Side-chain changes in a minibinder against a UspA domain-containing protein

The target is a UspA domain-containing protein from Unionidae.

Target sequence: MMAETKRRTVVVAMDGSKHSEYAYQWYLENVHKEGDIVLLVHSSDFSFAYPPNSLMMNSNPMVIERIVREFEQKEQKFLTELETLLARNKVDGKVIRVHGHAGEGLIEASNEHGAEFIVTGTRGLGTIRRTILGSVSDYILHHSHVPVLVCRHLDEHSSHVQK

Starting 69-residue minibinder: DKKRLYYFLDKKFLESVFKYLEKVVRKQIKKAKKEGNEEKEEKYKKLLQAIRELYERYKKGEKIKFEVN

Here is the predicted structure of the unmutated complex.
């Protein structure tokens, strides 16, 4: 048995939403142990950002190229922000980019890196507010072979402020 | 003032995005055919060809430039 060190690998799902950010911070404050290897996993899902109807509103090749360029530029900026976040928090780990369906990518990354558990928020970008769990978190719960920590953010009270 | 433009495309990003783009445009071509709309059909066929040419350019190492401060 060569596993004398108790270093846990932890996957944290990050999509730029306040829910995923809260889940990361909550994990750091309440669950994190020194020596954890924290993998911030982000899925770049172009089809989610540009569903067919949105994409075809202006089906000009120059517009399509601009959309692809702007999407990648935004994604690279966010990945850099995640690397900065790990450095600022002095967290041992790295940023992992996956492509396509976020739930599938997160499970694959978890299995590939031997994650001990997965951390996720209750919702993400574009989640319908009438559900308790977003589709990505729900997918993770149904397909994960390791424990899943779901961090609920109560921001819904502030977002329902009457005008 | 001293802005440098650096463009890097992840190979998996290219594959995922252009596969999706082609699929969406092909569905639009089929729809235009069923509607008998020859103008839309030809428009989308030209778009499909342009998308394929764009993907080939990126595969050959062309890069999207990012503005960096």
């Amino acid at each position: 048995m060569m596993a004398e060190t108790k270093r846990r690998t932890v996957v944290v799902a990050m999509d730029g939403s306040k829910h995923s950010e809260y889940a990361y911070q909550w994990y750091l404050e309440n669950v994190h142990k020194e020596g954890d290897i924290v993998l911030l996993v982000h899925s770049s899902d172009f089809s989610f950002a540009y569903p067919p109807n949105s994409l075809m509103m202006n089906s000009n090749p120059m517009v399509i190229e601009r959309i692809v360029r702007e999407f990648e530029q935004k994604e690279q900026k966010f990945l850099t922000e995640l690397e900065t976040l790990l450095a600022r928090n002095k967290v041992d780990g790295k940023v992992i980019r996956v492509h396509g369906h976020a739930g599938e990518g997160l499970i694959e990354a978890s299995n590939e890196h031997g994650a001990e558990f997965i951390v996720t928020g209750t919702r993400g970008l574009g989640t319908i507010r009438r559900t308790i769990l977003g589709s990505v978190s729900d997918y993770i719960l149904h397909h994960s072979h390791v424990p899943v920590l779901v961090c609920r953010h109560l921001d819904e009270h502030s977002s329902h402020v009457q005008k | 003032d001293k802005k440098r433009l650096y463009y890097f495309l992840d190979k998996k990003f290219l594959e995922s995005v252009f596969k999706y783009l082609e699929k969406v445009v092909r569905k639009q071509i089929k729809k235009a055919k069923k509607e008998g709309n020859e103008e839309k059909e030809e428009k989308y066929k030209k778009l499909l060809q342009a998308i394929r040419e764009l993907y080939e350019r990126y595969k050959k190492g062309e890069k999207i430039k990012f503005e960096v401060n």

Every structure and binding effect described here was computed, not measured; the predictions are plausible, but whether any design really binds is unknown.

The first candidate carried Phe13→Val and Val17→Phe, both in helix 1 of the binder. In this binder, the pair was predicted to reduce binding by a wide margin. In the template, here the starting design, Phe13 lay against the target's Val68, Phe71, Glu72 and Arg97, while Val17 touched the target's Phe46 and Val68. The model found no reliable placement for the new version, so its contacts cannot be read. Size may be the issue, since valine offers less surface than phenylalanine at 13 and phenylalanine is bulkier than valine at 17. The starting design remained the template.

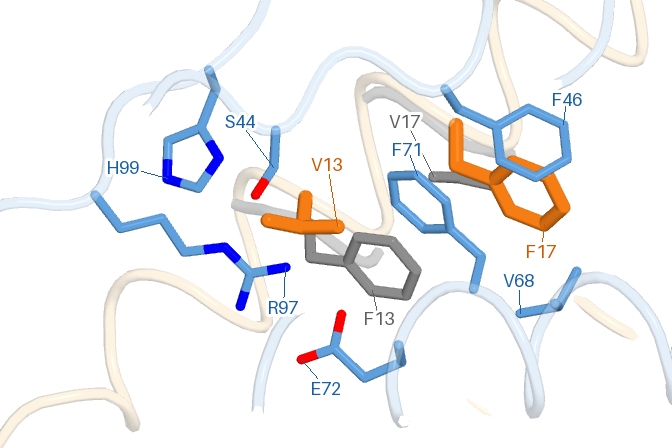
Close-up of Phe13→Val and Val17→Phe near target residues Phe46, Val68, Phe71, Glu72 and Arg97, with the old side chains in gray, the new ones in orange and the target's residues in blue. The close-ups each come from a single predicted structure, whose polar contacts are dashed; the description keeps to bonds found in a majority of the models.

Here Phe13→Arg, Tyr20→Phe and Gln28→Trp, all in helix 1, were examined together. Binding to the target was predicted to be greatly diminished by them. Tyr20 had rested on the target's Phe46 and Ser47 and hydrogen-bonded to the backbone of its Tyr50; Gln28 had touched the target's Met56. Again no dependable pose emerged. One likely contributor is that phenylalanine lacks the hydroxyl tyrosine used for that hydrogen bond, though the three changes cannot be separated. The template was unchanged.

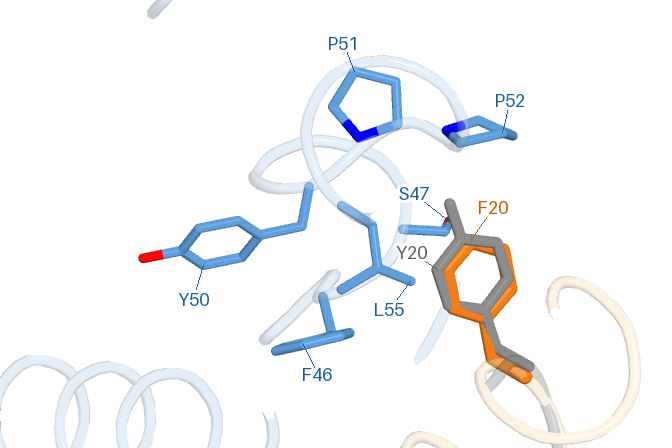
Close-up of Tyr20→Phe, laid onto the earlier design's pose, near target residues Phe46, Ser47, Tyr50 and Leu55.

The next candidate combined Ser16→Tyr, Val17→Ala and Leu21→Ile on helix 1. The modeled complex suggested that this set, versus the running best, tightened binding to the target. Ser16 had only grazed the target's His99. Tyr16 hydrogen-bonded to the target's Asp45 and Ser47 and lay against Phe46, His99 and Gly100. Ala17 kept the contact with Phe46 but not Val68, and Ile21 held the same three residues as before: Phe46, Leu55 and Ile64. Elsewhere, the binder's Phe13 reached Phe46, Phe66 reached Arg69, and Asp10 made a backbone hydrogen bond to Glu72. Tyrosine can both pack and hydrogen-bond, which may have helped, but the set was tested only as a whole. All three substitutions were carried into the new template.

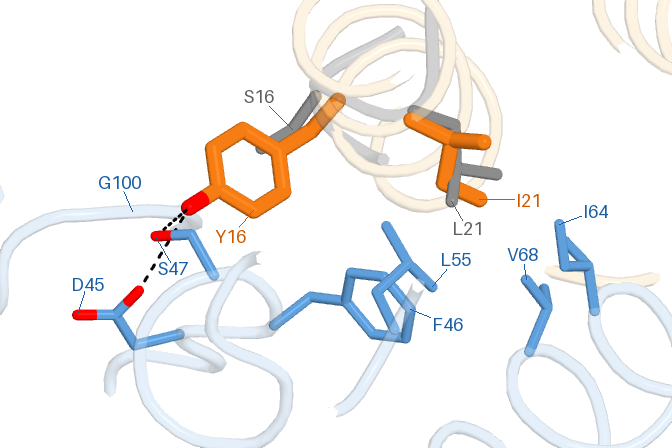
Close-up of Ser16→Tyr and Leu21→Ile near target residues Asp45, Phe46, Ser47, Leu55, Ile64 and Gly100.

Three helix 1 substitutions followed: Lys12→Gln, Phe18→Leu and Val24→Met. In this binder, the combination was predicted to reduce binding severely. Met24 touched the same target residues as Val24 had, namely Pro52, Leu55 and Met56. Gln12 sat more firmly on the target's His99, whereas Leu18 lost the light touch Phe18 had made on Val68. On helix 2, Leu47 gained Asn60, but Tyr44 lost Met56 and Tyr58 lost its hydrogen bond to Glu65. These modest shifts do not fully explain so large a drop. The template stayed as it was.

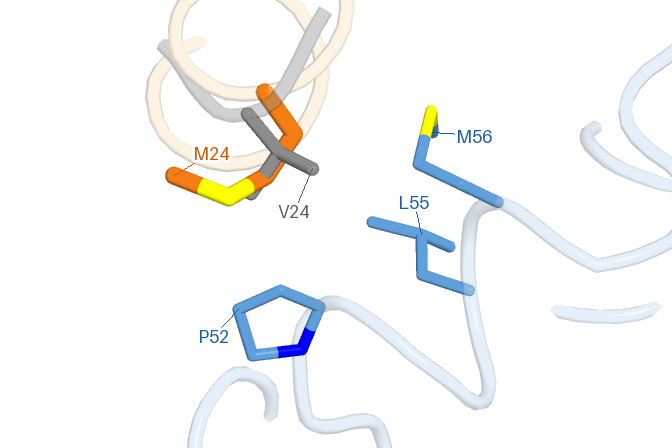
Close-up of Val24→Met near target residues Pro52, Leu55 and Met56.

Here Phe13→Tyr and Phe18→Val on helix 1, with Leu54→Val and Tyr58→His on helix 2, were examined. Binding to the target was predicted to be diminished by them. Tyr13 kept all of Phe13's neighbors (Phe46, Val68, Phe71, Glu72 and His99 of the target), added Arg97 and hydrogen-bonded to the backbone of Val68. Val54 and His58 both stayed against the target's Glu65, and His58 kept the hydrogen bond there. Only Phe18's faint touch on Val68 disappeared. The contacts leave the decline largely unexplained, and the template was kept.

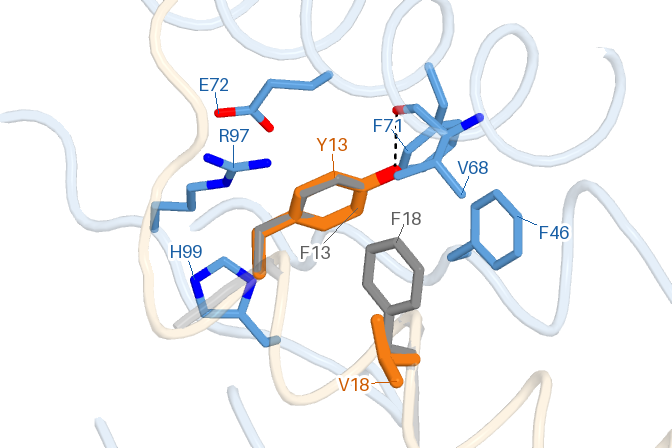
Close-up of Phe13→Tyr and Phe18→Val near target residues Phe46, Val68, Phe71, Glu72, Arg97 and His99.

The following candidate paired Ala17→Lys and Ile21→Trp on helix 1 with Leu47→Ile on helix 2. The modeled complex suggested that these changes, versus the running best, loosened binding to the target dramatically. Ala17 had faced the target's Phe46; Ile21 had nestled against Phe46, Leu55 and Ile64; Leu47 had covered Ser59, Pro61 and Ile64. No trustworthy pose was found for the replacements. Lysine would bring a long, charged chain to a spot where a small alanine met an aromatic ring, a plausible part of the problem. The template did not change.

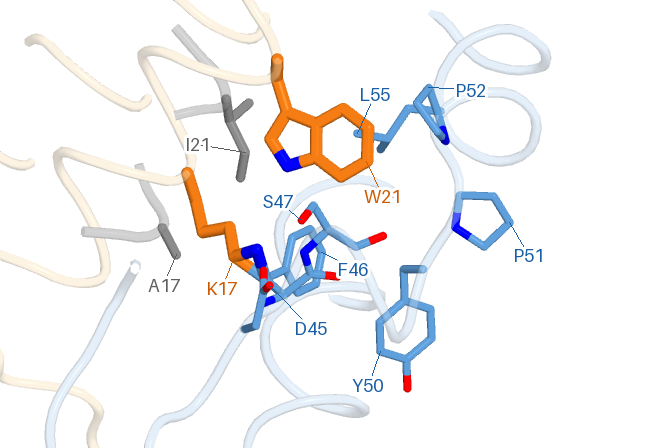
Close-up of Ile21→Trp and Ala17→Lys near target residues Phe46, Ser47, Pro52 and Leu55.

Next came Lys12→Gln, Phe13→Arg and Val25→Ile on helix 1, plus Lys43→Tyr on helix 2. In this binder, the four together were predicted to reduce binding strongly. Arg13 formed a salt bridge with the target's Glu72 and a backbone hydrogen bond to His99, but gave up Phe46, Val68 and Phe71, and its positive charge sat close to that of Arg97. Gln12 packed against His99, Ile25 kept Met56, and Tyr43 hydrogen-bonded to the backbone of Ser59. The whole binder shifted, and its Leu9 and Asp10 lost Glu72. Trading a ring for a charge beside greasy target residues probably cost more than the salt bridge returned. The template stood.

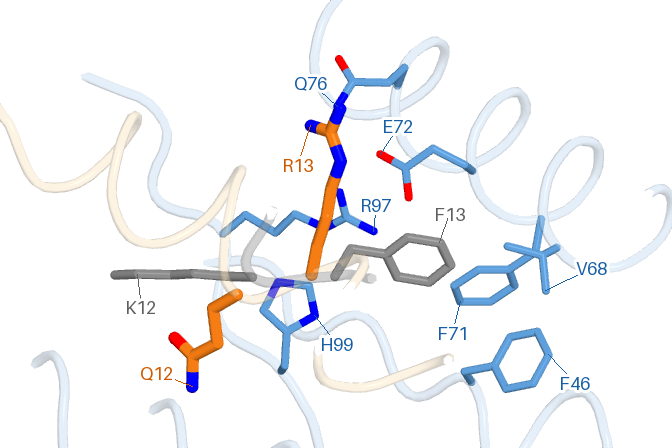
Close-up of Phe13→Arg and Lys12→Gln near target residues Phe46, Val68, Phe71, Glu72, Arg97 and His99.

Here Ala50→Ile on helix 2 and Phe66→Gln in the C-terminal loop were examined. Binding to the target was predicted to be essentially unaffected by them. Ile50 rested on the target's Pro61, just as Ala50 had. Phe66 had packed against Arg69; Gln66 only brushed Arg69 and Gln73, while the binder's Ile64 picked up a contact with Arg69. Glutamine is at home beside polar and charged groups, so losing the ring there may have cost little. Neither substitution was carried forward.

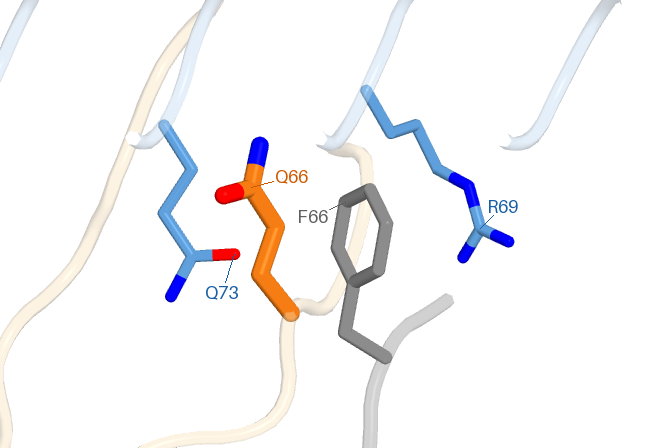
Close-up of Phe66→Gln near target residues Arg69 and Gln73.

Two loop substitutions came next, Leu9→Met and Gly61→Glu. The modeled complex suggested that the pair, versus the running best, tightened binding to the target. Met9 lay on the target's Glu72, as Leu9 had. Residue 61 had no steady contact with the target before or after. The one gain was a hydrogen bond from the binder's Tyr58 to Arg69 of the target. That is a thin explanation, and nothing shows which substitution mattered. Both entered the new template.

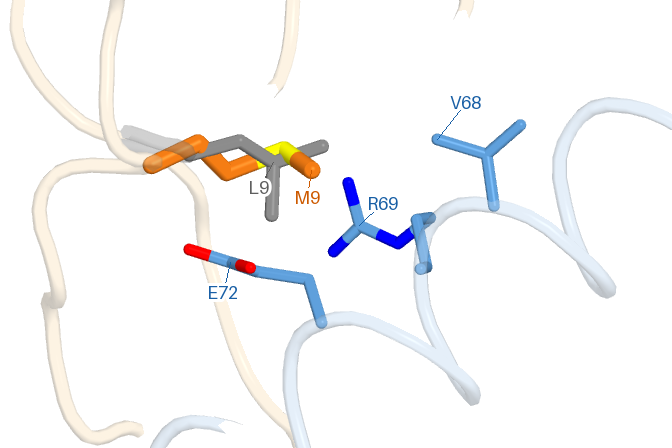
Close-up of Leu9→Met near target residues Val68, Arg69 and Glu72.

Lys12→Glu on helix 1 was then combined with Leu47→Phe on helix 2. In this binder, the pair was predicted to leave binding about the same. Phe47 kept Leu47's contacts with the target's Ser59, Pro61 and Ile64 and added Met56 and Asn60, as a larger side chain can. Glu12 merely grazed His99, much like Lys12. Meanwhile the binder's Tyr16 lost its hydrogen bond to Asp45, which may have offset the gain at 47. The template was retained, with Lys12 and Leu47.

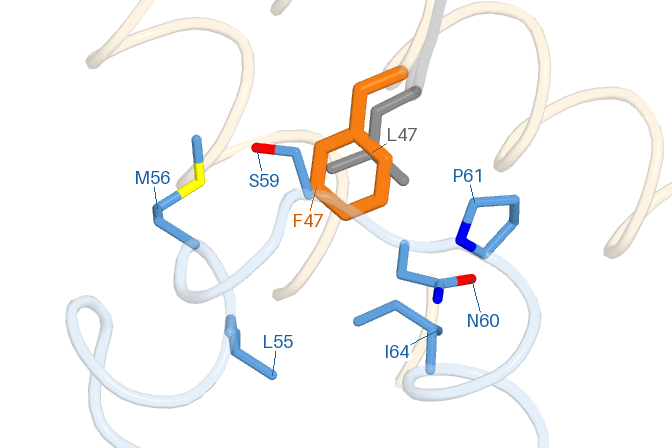
Close-up of Leu47→Phe near target residues Met56, Ser59, Asn60, Pro61 and Ile64.

Here Phe18→Gln on helix 1 and Tyr58→His on helix 2 were examined. Binding to the target was predicted to be diminished by them. Tyr58 had hydrogen-bonded to the target's Glu65 and Arg69; His58 barely reached Glu65. Gln18 no longer touched Val68. The binder's Ala17 also lost Phe46 and its Ile51 lost Ile64, though Tyr44 gained Ser59. The weaker contacts fit the decline, and polar glutamine is a poor match for a valine, but the two effects cannot be split. The template was unchanged.

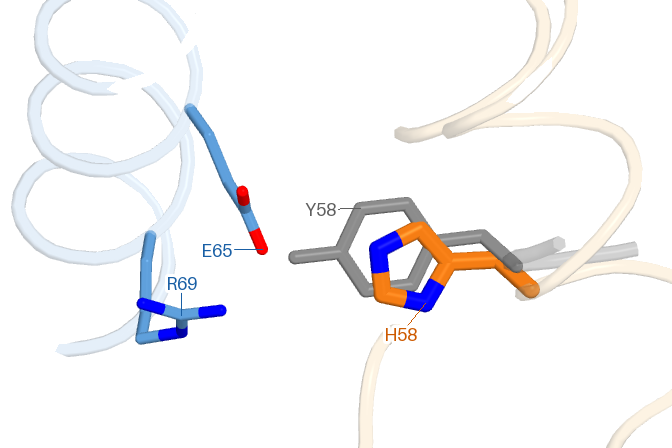
Close-up of Tyr58→His near target residues Glu65 and Arg69.

The next candidate held Ile21→Leu on helix 1 and Leu47→Gln on helix 2. The modeled complex suggested that the two, versus the running best, loosened binding to the target. Leu21 met the same Phe46, Leu55 and Ile64 of the target as Ile21. Gln47 exchanged its packing on Ser59, Pro61 and Ile64 for a hydrogen bond to the backbone of Ser59. The binder's Val24, Val25 and Tyr44 all lost Met56, while Phe18 gained Val68. A polar glutamine probably suits the nonpolar Pro61 and Ile64 less well than leucine. The template stayed put.

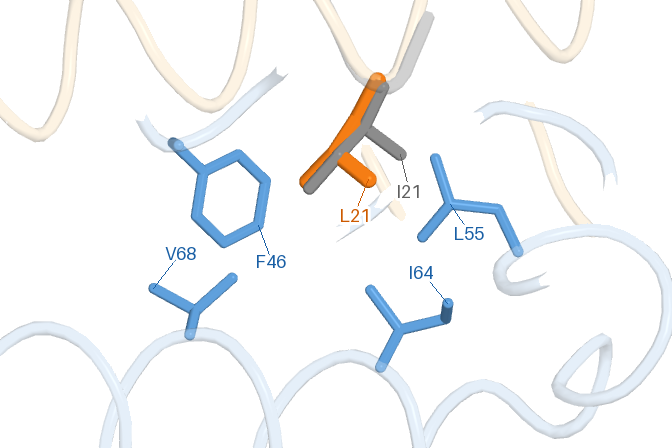
Close-up of Ile21→Leu near target residues Phe46, Leu55 and Ile64.

Four substitutions followed: Phe13→Ser and Ile21→Leu on helix 1, Leu47→Tyr and Arg57→Lys on helix 2. In this binder, the group was predicted to reduce binding drastically. Ser13 hydrogen-bonded to the target's Glu72 and Arg97 but lost its packing on Phe46, Val68, Phe71 and His99. Tyr47 covered Met56 through Pro61 and Ile64 and hydrogen-bonded to the backbone of Leu55. Lys57 preserved the salt bridge with Glu65, and Leu21 kept its neighbors. Serine is too small to replace the phenylalanine's surface, which is the likeliest weakness here. The template was kept.

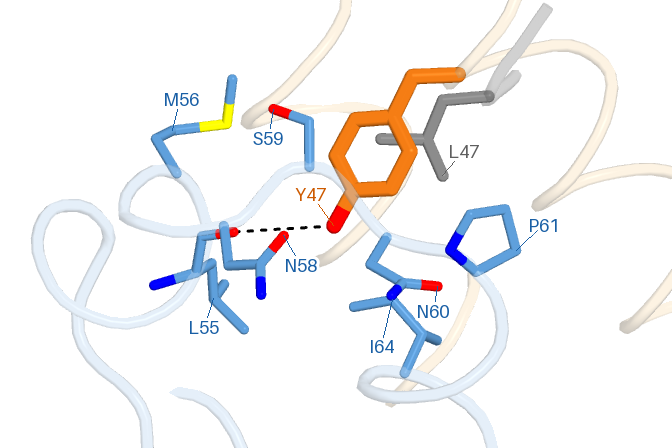
Close-up of Leu47→Tyr near target residues Leu55, Met56, Ser59, Asn60, Pro61 and Ile64.

Here Lys12→Leu, Tyr20→Leu and Val24→His on helix 1, with Phe66→Thr in the C-terminal loop, were examined. Binding to the target was predicted to be greatly diminished by them. Leu20 still lay on the target's Phe46 and Ser47 but lost Leu55 and the hydrogen bond to the backbone of Tyr50. His24 kept Pro52 and Met56 but not Leu55. Thr66 let go of Gln73, and Leu12 settled on His99. Leucine has no hydroxyl to replace tyrosine's, a probable share of the loss. The template did not move.

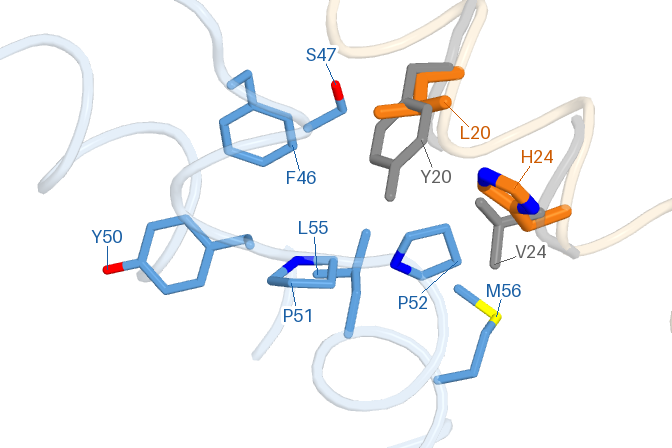
Close-up of Tyr20→Leu and Val24→His near target residues Phe46, Ser47, Tyr50, Pro52, Leu55 and Met56.

Phe8→Pro in the N-terminal loop was next joined with Leu47→Phe, Ala50→Gln and Tyr58→Leu on helix 2. The modeled complex suggested that this set, versus the running best, tightened binding to the target. Phe47 again spread over the target's Met56, Ser59, Asn60, Pro61 and Ile64. Gln50 stayed on Pro61, and Pro8 touched Glu72 and Gln76 only lightly. Leu58 surrendered Tyr58's hydrogen bonds to Glu65 and Arg69, leaving slight touches there and on Val68. The binder's Phe18 gained Val68 and its Leu54 gained Ile64. The broader nonpolar surface of Phe47 may have contributed, but no variant isolates it. All four substitutions joined the template.

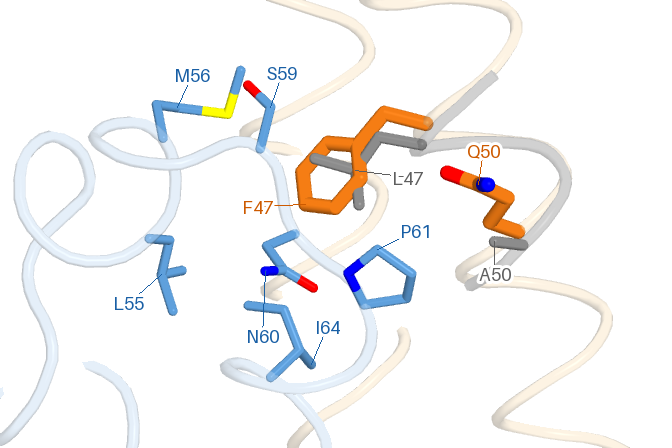
Close-up of Leu47→Phe and Ala50→Gln near target residues Met56, Ser59, Asn60, Pro61 and Ile64.

Phe13→Lys and Ile21→Trp, both on helix 1, made up the next candidate. In this binder, the pair was predicted to reduce binding by a large margin. Phe13 had covered the target's Phe46, Val68, Phe71, Glu72, Arg97 and His99, and Ile21 had packed on Phe46 and Leu55. No reliable pose was found for the new version. Lysine's positive charge is a doubtful fit among nonpolar residues and near Arg97. The template was unchanged.

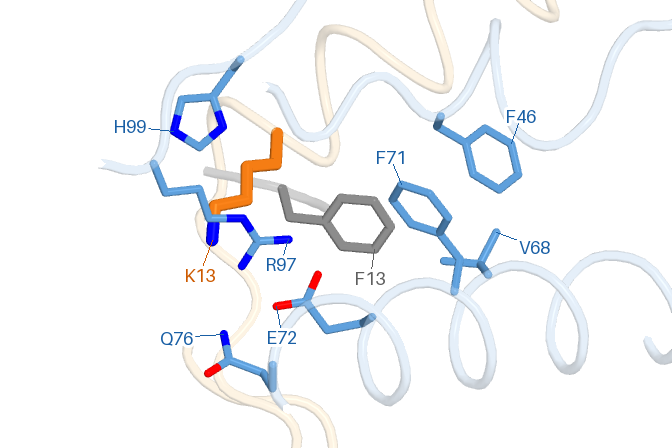
Close-up of Phe13→Lys near target residues Phe46, Val68, Phe71, Glu72, Arg97 and His99.

Here Tyr16→Ser, Ile21→Leu and Val25→Thr on helix 1, and Phe47→Asn on helix 2, were examined. Binding to the target was predicted to be diminished by them. Ser16 only brushed the target's His99 and Gly100, losing Phe46 and the hydrogen bond to Ser47. Asn47 kept a hydrogen bond to Ser59 but none of Phe47's packing. Thr25 lost a faint touch on Met56, while Leu21 kept its contacts. Two aromatic side chains had given way to small polar ones, which plausibly explains much of the decline. The template remained.

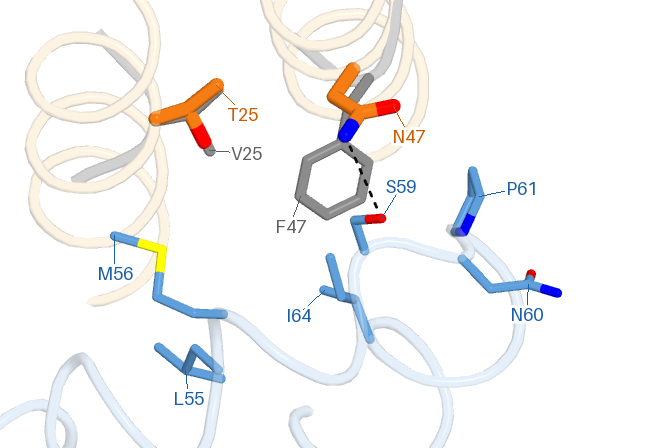
Close-up of Phe47→Asn and Val25→Thr near target residues Met56, Ser59, Asn60, Pro61 and Ile64.

The following candidate brought together Val25→Ile on helix 1, Tyr55→His on helix 2 and Glu62→Asn in the loop after it. The modeled complex suggested that these, versus the running best, did not appreciably change binding to the target. Ile25, slightly larger than valine, sat more firmly on the target's Met56. Residues 55 and 62 had no steady target contact in either version, consistent with their small effect. The binder's Met9 gained Arg69 and Ile51 gained Pro61, while Tyr7 lost Gln73. None of the three was adopted.

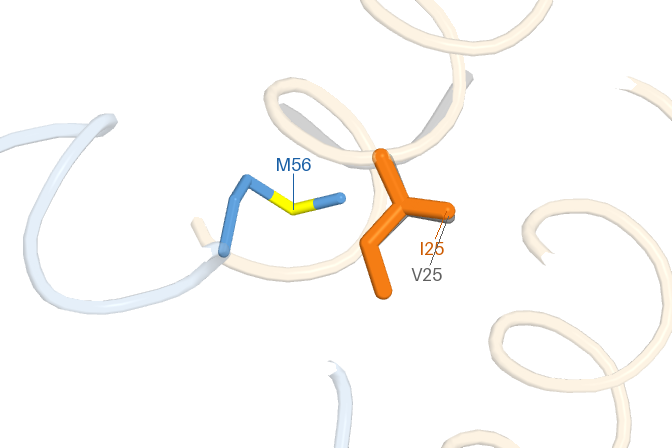
Close-up of Val25→Ile near target residue Met56.

Another candidate carried Phe13→Met, Ala17→Gly and Val25→Ala on helix 1, plus Glu61→Asp in the loop after helix 2. In this binder, the four were predicted to reduce binding. Met13 held the target's Val68, Phe71, Glu72 and Arg97 but lost Phe46 and His99. Gly17 barely met Phe46, and Ala25 lost its light touch on Met56. Asp61 kept the salt bridge Glu61 had made with Arg69. Asp10 of the binder gained a hydrogen bond to His99, yet Ile21 lost Leu55. Less side-chain surface along helix 1 probably outweighed the gains. The template stood.

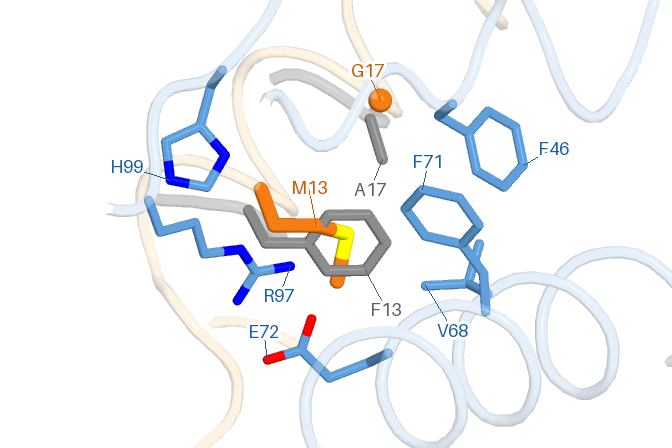
Close-up of Phe13→Met and Ala17→Gly near target residues Phe46, Val68, Phe71, Glu72, Arg97 and His99.

The overall best was therefore the candidate that added Pro8, Phe47, Gln50 and Leu58 to the earlier Met9, Tyr16, Ala17, Ile21 and Glu61. It was predicted to bind far better than the starting design.

Final design: DKKRLYYPMDKKFLEYAFKYIEKVVRKQIKKAKKEGNEEKEEKYKKFLQQIRELYERLKKEEKIKFEVN

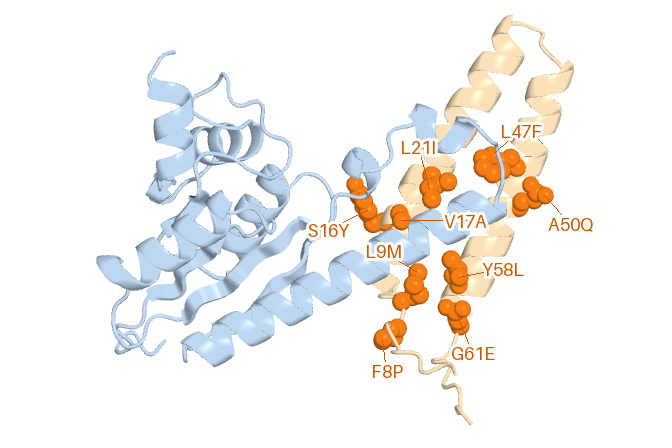
The whole final complex, with the target in pale blue, the binder in pale orange and the side chains that differ from the start as orange spheres.

What does this target want from a binder? The predictions favor a largely nonpolar face on helix 1, with a few well-placed hydrogen bonds. Position 13 calls for phenylalanine, set among the target's Phe46, Val68, Phe71, Glu72, Arg97 and His99. Every set that replaced it, whether with a smaller, charged or even tyrosine side chain, was predicted to be worse, though never tested alone. Position 20 favors tyrosine, which joins packing on Phe46 to a hydrogen bond with the backbone of Tyr50; sets with phenylalanine or leucine fell far behind. Tyrosine also looks useful at 16, beside Phe46, Ser47 and His99.

Position 17 seems to want something small, with alanine the best seen. At 21, isoleucine is the safest choice against Phe46 and Leu55: sets with tryptophan fared very badly, and sets with leucine did worse too, although leucine kept nearly the same contacts. Valine at 24 is worth keeping against Pro52, Leu55 and Met56.

On helix 2, position 47 favors a broad nonpolar side chain over Met56, Pro61 and Ile64. Phenylalanine appeared in one neutral set and one improved set, while glutamine and asparagine came with losses. A basic residue at 57 can pair with Glu65, and an acidic one at 61 with Arg69. Hydrogen bonds from 58 appear dispensable, since leucine there was part of the best design.

The things to avoid are charge at 13 or 17, polar replacements at 47, and trading broad packing for a single new polar contact. Because substitutions were always tested in groups, these remain leanings, and single changes would be the natural way to check them.